The starting design is a 68-residue minibinder that lays two helices and their connecting loop against the MGS-like domain of the carbamoyl phosphate synthase large chain from Oenococcus oeni. All structures and binding outcomes here are computed predictions, not measurements.

Target: FKVHEHGNVLFTIADRDKKEALALAKRFDELGYVLWATAGTSSFLHENHLPVRQLGKISEDQLNPVTAMRQGKLQIVINRLKTDEPLESDGRAIRAAAIENGVPLFTSLDTVAAFLQVLESRSFNVSAINKGDKS

Starting binder: DEEEEEDEEEEEEMRREAMRVIRKLIKSGGVDDEDVFELMVLLLVAADNNDIKEYRKAKEKAMKILQQ

Computed backbone of the complex, before any changes:
């Protein structure tokens, strides 16, 4: 699959994990990522003052997580499932689409934090080169 | 007759191990190398997804880099 330092990242997070995910989303925003989310997660991020774009429902909307991945619009997917998640959920469809389209998918917020450390480590090096040229 | 709680601990340990390996690779300065960067992402994704086969492949490559 392709690995990107920036671009579009999708958040689909269970309610109990949204506060932890908020801290991670802020870090993606600071790195220059464009945040996308499904309805419940989108509302939560927006209420917490992050710029976020909403994707529609897989069964109802032309632009939804699955179609977005097929069109190459998402570079990273963060899908935090409930521990008792049914196998036939939207999360399963999102996971299948990520595999089919070679999009990196994370389901644990701990591994997302580690991924952010990698990105921030590289961004620091780039920032050091470009430091002082812009605001 | 054995309980199966060990499988969950093994999966969690794989993710913790991946995170330790990532921190070592970052400290070694390898993050600037595009191939090392891609390897770090593959390791994390494999660990996150419980893909033992891909995780072992990525870990072997990572360990060779760290032993230089």
């Amino acid at each position: 699959f392709k690995v990107h330092e920036h671009g579009n990242v999708l958040f689909t997070i269970a309610d109990r994990d949204k506060k932890e995910a908020l801290a991670l989303a802020k870090r993606f925003d600071e790195l220059g990522y464009v945040l996308w989310a499904t309805a419940g997660t989108s509302s939560f991020l927006h209420e917490n003052h992050l710029p976020v774009r909403q994707l529609g429902k897989i069964s109802e909307d032309q632009l939804n997580p699955v179609t977005a991945m097929r069109q190459g619009k998402l570079q990273i997917v963060i899908n935090r499932l409930k521990t008792d998640e049914p196998l036939e959920s939207d999360g399963r469809a999102i996971r299948a689409a990520a595999i089919e389209n070679g999009v990196p998918l994370f389901t644990s917020l701990d591994t997302v934090a580690a991924f952010l450390q990698v990105l921030e480590s590289r961004s620091f090096n780039v920032s050091a080169i470009n430091k002082g040229d812009k605001s | 007759d054995e309980e199966e709680e060990e499988d969950e601990e093994e999966e969690e340990e794989m993710r913790r191990e991946a995170m330790r390996v990532i921190r070592k690779l970052i400290k070694s300065g390898g993050v600037d190398d595009e191939d090392v960067f891609e390897l770090m992402v593959l390791l994390l994704v494999a660990a996150d997804n419980n893909d033992i086969k891909e995780y072992r492949k990525a870990k072997e490559k990572a360990m060779k880099i760290l032993q230089q």

On the binder's first helix, R15, M19 and I26 follow a target helix from D110 to V118. Binder loop residue V31 meets target S121 and R122. Along the binder's second helix, F37, M40, V41, L44 and V45 cover a hydrophobic patch formed by target F106, A114, F115, V118 and L119. Binder D48 hydrogen-bonds to the side chains of target T107 and T111 and the backbone of T107 and S108.

Each step is compared with the reference, the best design so far, beginning with this one. Changes are always in the binder.

Step 1. Is the effect of I26V and D48N on predicted affinity positive, negative, or null?

Result: Strongly negative. The variant has no reliable placement on the target, so only the old contacts offer clues. Valine shortens a side chain resting on target Q117 and V118. Asparagine removes D48's charge and turns an acceptor oxygen into a donor group, which may suit the hydroxyls and backbone around target T107 poorly.

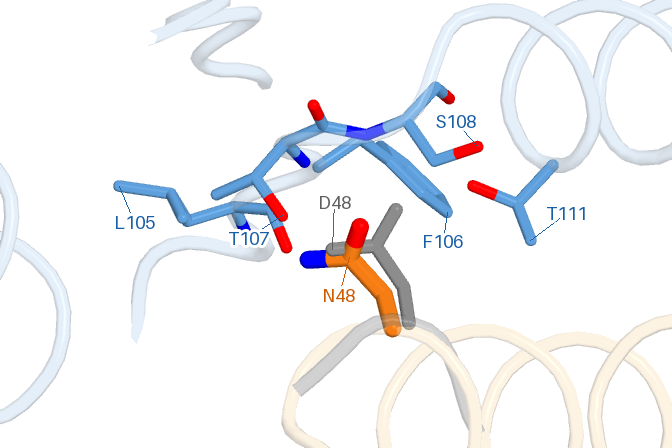
D48N overlaid on the reference pose near target T107, S108 and T111, with the old side chain gray, the new one orange and target residues blue. Here and below, any dashes link polar atoms that lie close in one sampled model; the text goes by what most predictions agree on, which may be fewer bonds.

Step 2. Are V31N, F37L, E38D and M40L likely to strengthen binding?

Result: No, they probably weaken it greatly. L37 reaches target V3 and E5 but gives up the phenylalanine's contacts with V118 and L119, while binder L40 stays on target V118. N31 gains hydrogen bonds to target V118 and S121, and D38 to target V3. These polar gains may be poor compensation for lost hydrophobic packing.

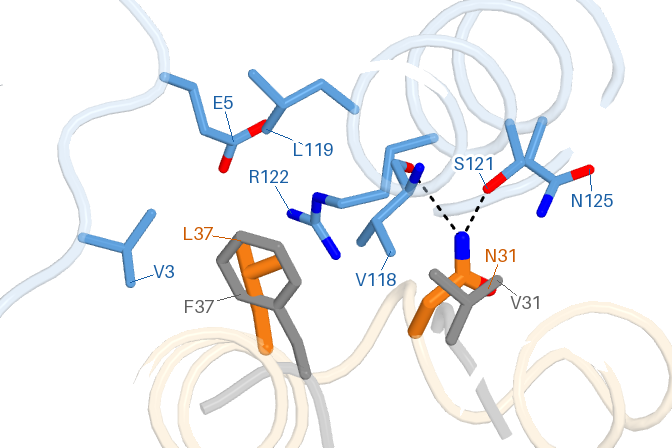
F37L and V31N with target V3, V118, L119, S121 and R122.

Step 3. If M19F, I22L, L42A and L44I go into the binder, is the modelled complex more or less stable?

Result: Less stable. F19 adds target T111, L22 settles against target A114 and V118, and I44 adds target F106 and T111. Position 42 stays off the interface, and binder I26 loses target Q117. With contacts mostly gained, they do not readily explain the decline.

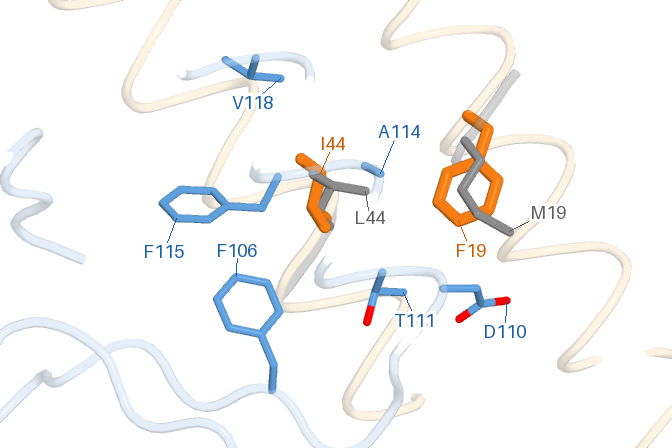
L44I and M19F with target F106, D110, T111, A114 and F115.

Step 4. Do R23F, V31K, F37W and L44Q bring about stronger predicted binding than the reference's?

Result: No, predicted binding weakens sharply, and no dependable bound arrangement emerges. L44 normally sits on target A114 and F115, where burying a polar glutamine could be costly. The bulkier ring at 37, the new loop charge or the change at peripheral R23 could also contribute.

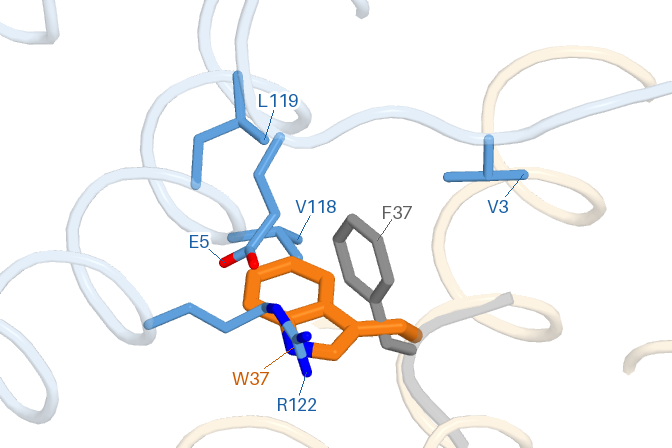
F37W overlaid on the reference pose near target V118, L119 and R122.

Step 5. Do E34L and E38D have a positive, negative, or null effect on computed affinity?

Result: Negative, by a wide margin. The binder's position becomes uncertain, although in the reference E34 only grazes target R122 and E38 has no lasting partner. The contacts leave this unexplained. One possibility is that aspartate, a poorer helix former than glutamate, unsettles the second helix.

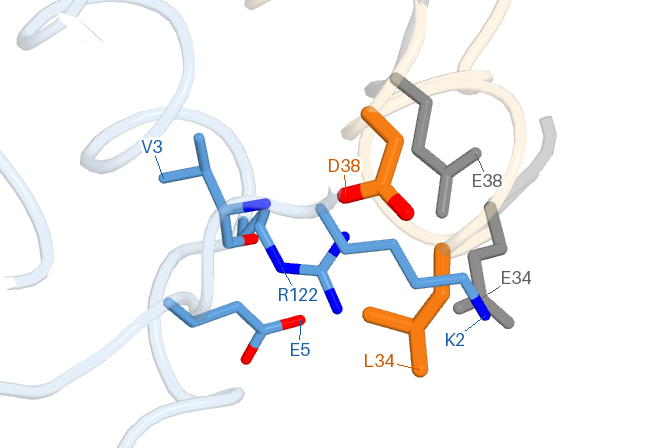
E34L and E38D with target K2, V3, E5 and R122.

Step 6. Are R23L, D32E, F37Y and D48I expected to strengthen binding?

Result: No, they probably weaken it severely. The variant cannot be placed with confidence. The changes affect D32's hydrogen bond to target N125 and F37's seat on target V118 and L119, but the clearest chemical mismatch is D48I: an isoleucine side chain cannot hydrogen-bond to target T107, S108 or T111.

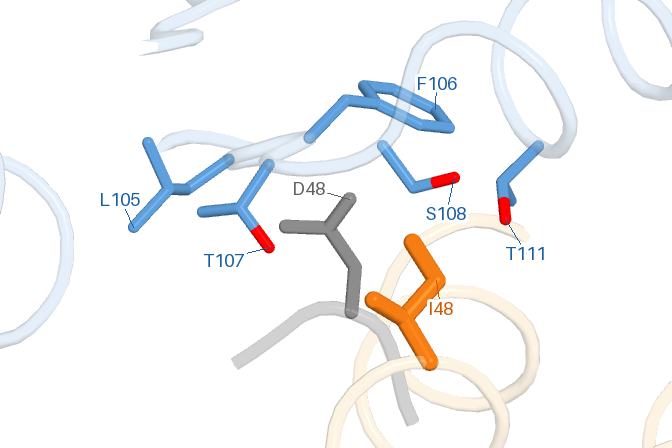
D48I with target F106, T107, S108 and T111.

Step 7. With D33Q, L44Q, V45F and D48V in the binder, is the predicted complex more or less stable?

Result: Far less stable, with no trustworthy binding geometry. D33 only brushes target R122, but the others sit squarely in the interface. L44Q puts a polar group at a hydrophobic site, D48V does the reverse, and V45F adds bulk beside target F106. Any of these could be responsible.

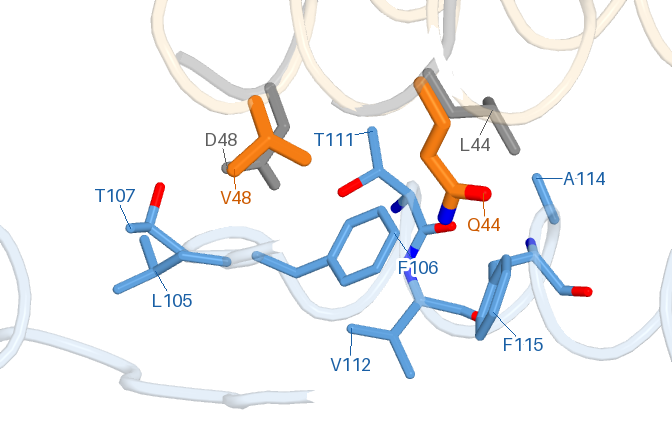
D48V and L44Q overlaid on the reference pose near target T107, T111, A114 and F115.

Step 8. Do F37Y and V45I give stronger modelled binding than the reference's?

Result: Yes, stronger binding is predicted. Y37 keeps the ring's contacts with target V118, L119 and R122. I45 holds on to target F106 and also reaches P104, so its extra carbon plausibly fills more of the hydrophobic surface, though neither change is tested alone. Both carry forward into the new reference.

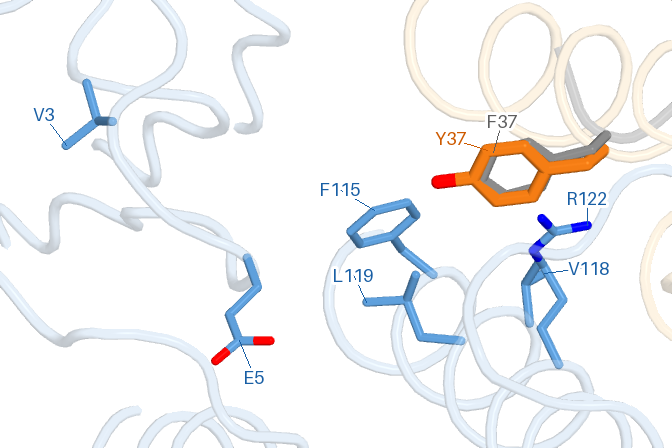
F37Y with target V3, V118, L119 and R122.

Step 9. Is the predicted effect of R15K, I22V, I26F and D48V on affinity positive, negative, or null?

Result: Heavily negative. No credible pose is available to show new contacts. The first-helix changes alter side chains facing target T111, A114 and V118, while D48V again removes the carboxylate bonded around target T107, making it a recurring suspect.

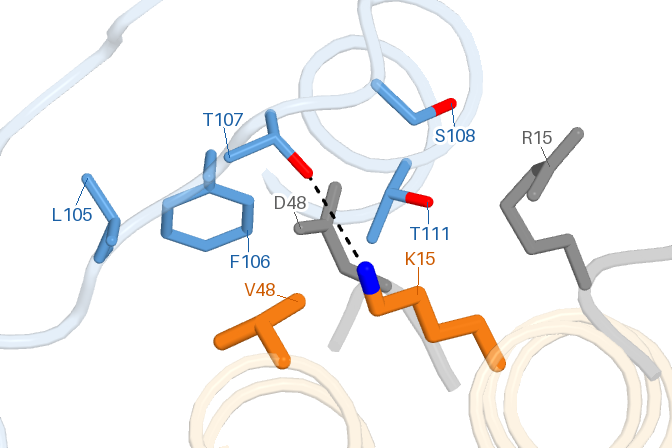
D48V and R15K with target F106, T107, S108 and T111.

Step 10. Are D33T and I45Y likely to tighten binding?

Result: No, they are predicted to weaken it. T33 still only skims target R122. Y45 keeps target P104 and F106, adds F1 and L105, and hydrogen-bonds to the L105 backbone. Elsewhere, binder Y37 bonds to target V3, but M19 loses target A114 and E34 approaches the similarly negative target E5. The large ring may be shifting the binder at a net cost.

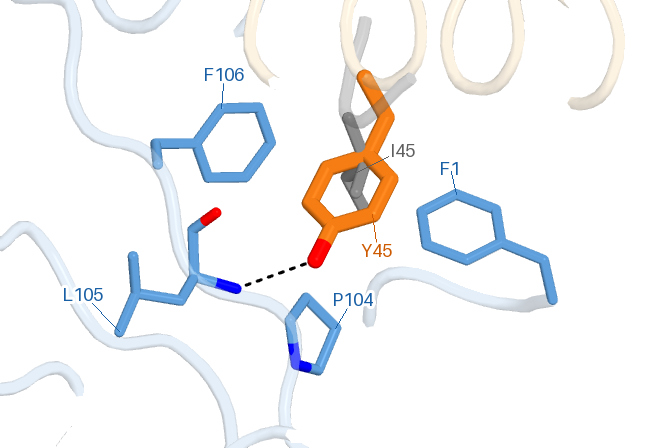
I45Y with target F1, P104, L105 and F106.

Step 11. If the binder takes M19I, V31A, Y37F and M40D, is the computed complex more or less stable?

Result: Much less stable, and its arrangement is unresolved. M40 lies against target V118 in the reference, and a short, charged aspartate is probably a poor partner for that nonpolar side chain. M19I may also disturb packing against target D110 and A114.

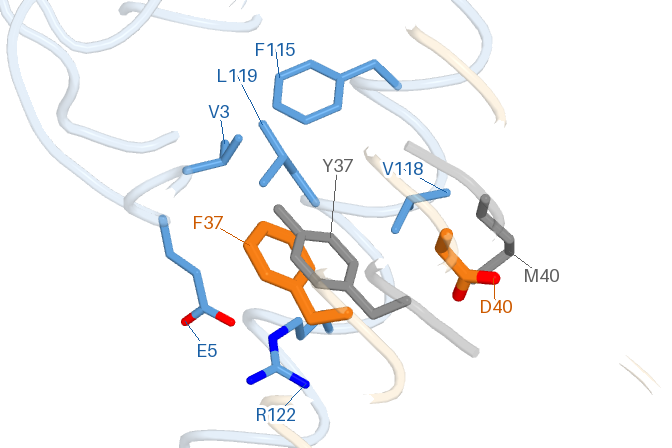
Y37F and M40D with target F115, V118, L119 and R122.

Step 12. Do R23G, V31M, V41I and L44Q lead to stronger predicted binding than the reference's?

Result: No, predicted binding falls steeply, leaving no convincing pose. V41 and L44 both touch target F115 in the reference, so this patch faces added bulk and polarity at once. R23 has no steady target partner, but glycine there could loosen the first helix.

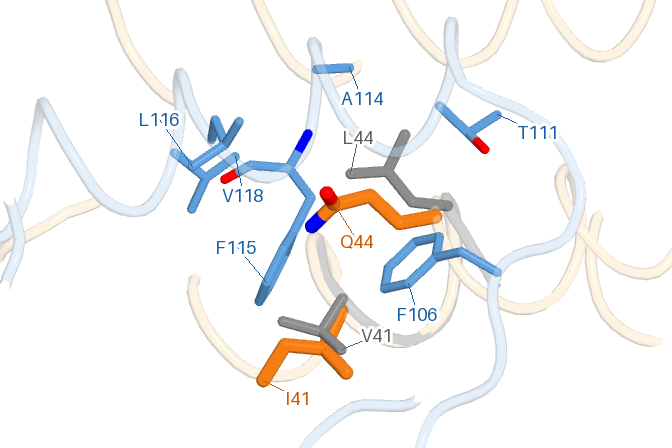
L44Q and V41I overlaid on the reference pose near target A114, F115 and V118.

Step 13. Is the effect of E12R, G29H, V31A and Y37F on modelled affinity positive, negative, or null?

Result: Positive. A31 preserves the packing on target S121 and R122 and the backbone hydrogen bond to R122. F37 keeps the tyrosine's partners and adds target V3. R12 and H29 make no sustained target contact, but binder R15 gains target S108 and a salt bridge to D110. Perhaps removing the nearby negative E12 frees R15 to pair across the interface, though no change is isolated.

All four carry forward into the new reference. Since V31A and Y37F are tolerated here, M40D or M19I looks the likelier problem in step 11.

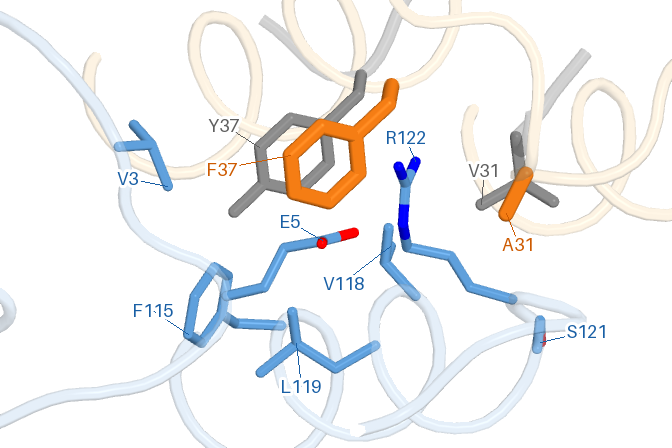
Y37F and V31A with target V3, V118, L119, S121 and R122.

Step 14. Are D32G and E38Q likely to strengthen binding?

Result: No, weaker binding is expected. In the reference, D32 rests against target R122 and S123 and hydrogen-bonds to the S123 backbone. Glycine offers only a bond from its own backbone to target R122, and may make the loop more flexible. Q38 picks up target K2 and the V3 backbone, apparently without making up the loss.

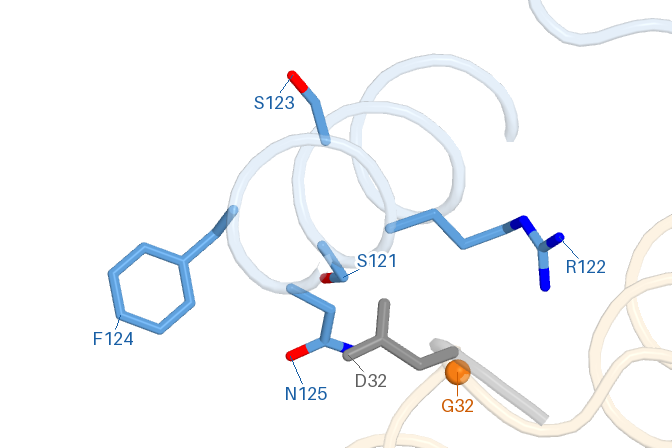
D32G with target R122, S123 and N125.

Step 15. If R15I, F37L, I45M and D48Y go in, is the modelled complex more or less stable?

Result: Far less stable, with no well-defined fit. The changes remove the charge that pairs with target D110, the ring on target V118 and L119, and the carboxylate at target T107, and also reshape the contact with target P104. Their separate costs cannot be untangled.

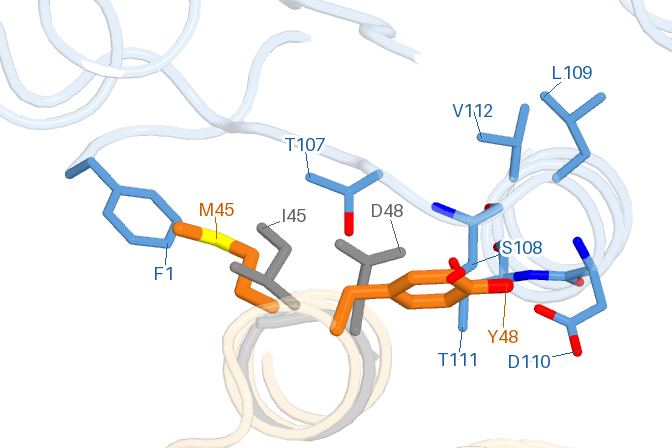
D48Y and I45M overlaid on the reference pose near target F1, T107, S108 and T111.

Step 16. Do E10L and D32G bring about stronger computed binding than the reference's?

Result: No, computed binding weakens greatly. G32 loses target S123 and makes only glancing contact with R122 and N125. Position 10 stays off the interface, yet binder R15 loses its salt bridge to target D110. Together with step 14, this suggests that D32 is worth keeping, although glycine is never tested there alone.

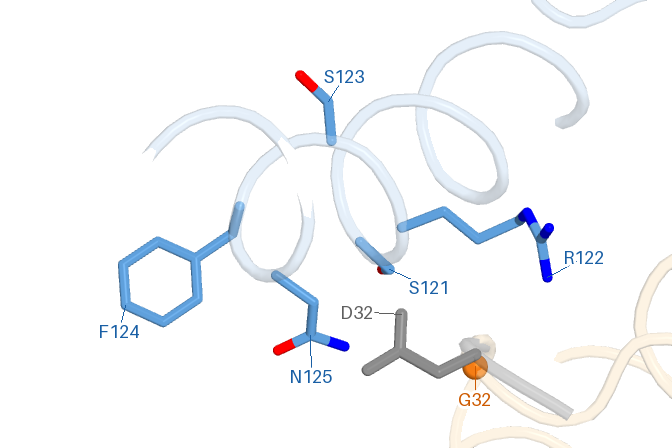
D32G beside the target stretch from S121 to N125.

The best design overall comes from step 13. It is predicted to bind better than the start, with a confidently modelled interface, and carries E12R, G29H, V31A and V45I, position 37 having returned to phenylalanine.

Final binder: DEEEEEDEEEEREMRREAMRVIRKLIKSHGADDEDVFELMVLLLIAADNNDIKEYRKAKEKAMKILQQ

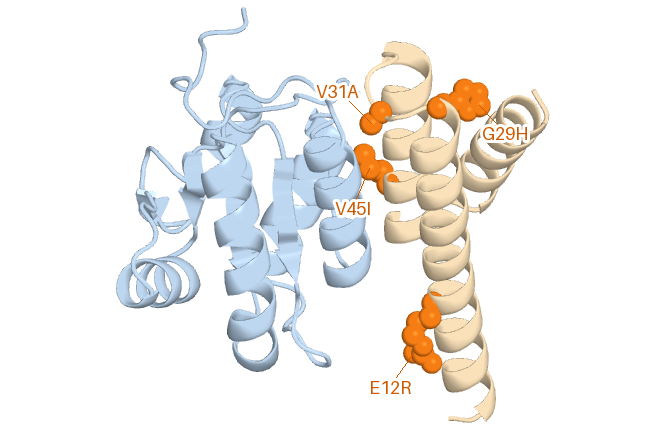
The final complex, with the target pale blue, the binder pale orange and side chains that differ from the start as orange spheres.

For this target, the predictions favor a hydrophobic center with polar anchors at its ends. In the center, they favor phenylalanine or tyrosine at binder position 37 against target V118 and L119, and nonpolar M40, V41 and L44 over target A114, F115 and V118. A medium-sized isoleucine at 45 suits target P104 and F106, with binder M19 and I26 supporting from the first helix. At one end, they favor D48 for its hydrogen bonds to target T107, S108 and T111, and R15 for pairing with target D110. At the other, a small residue at 31 and aspartate at 32 hold the loop against target S121 to S123.

The changes to avoid are inferred from combinations, but several recur only in designs with weaker predicted binding: any replacement of D48, glutamine at 44, leucine at 37, aspartate at 38 and glycine at 32. A charge at 40 or an aromatic ring at 45 also looks unfavorable. Extra contacts alone are not enough, and the predictions favor modest additions that leave the center and its anchors intact.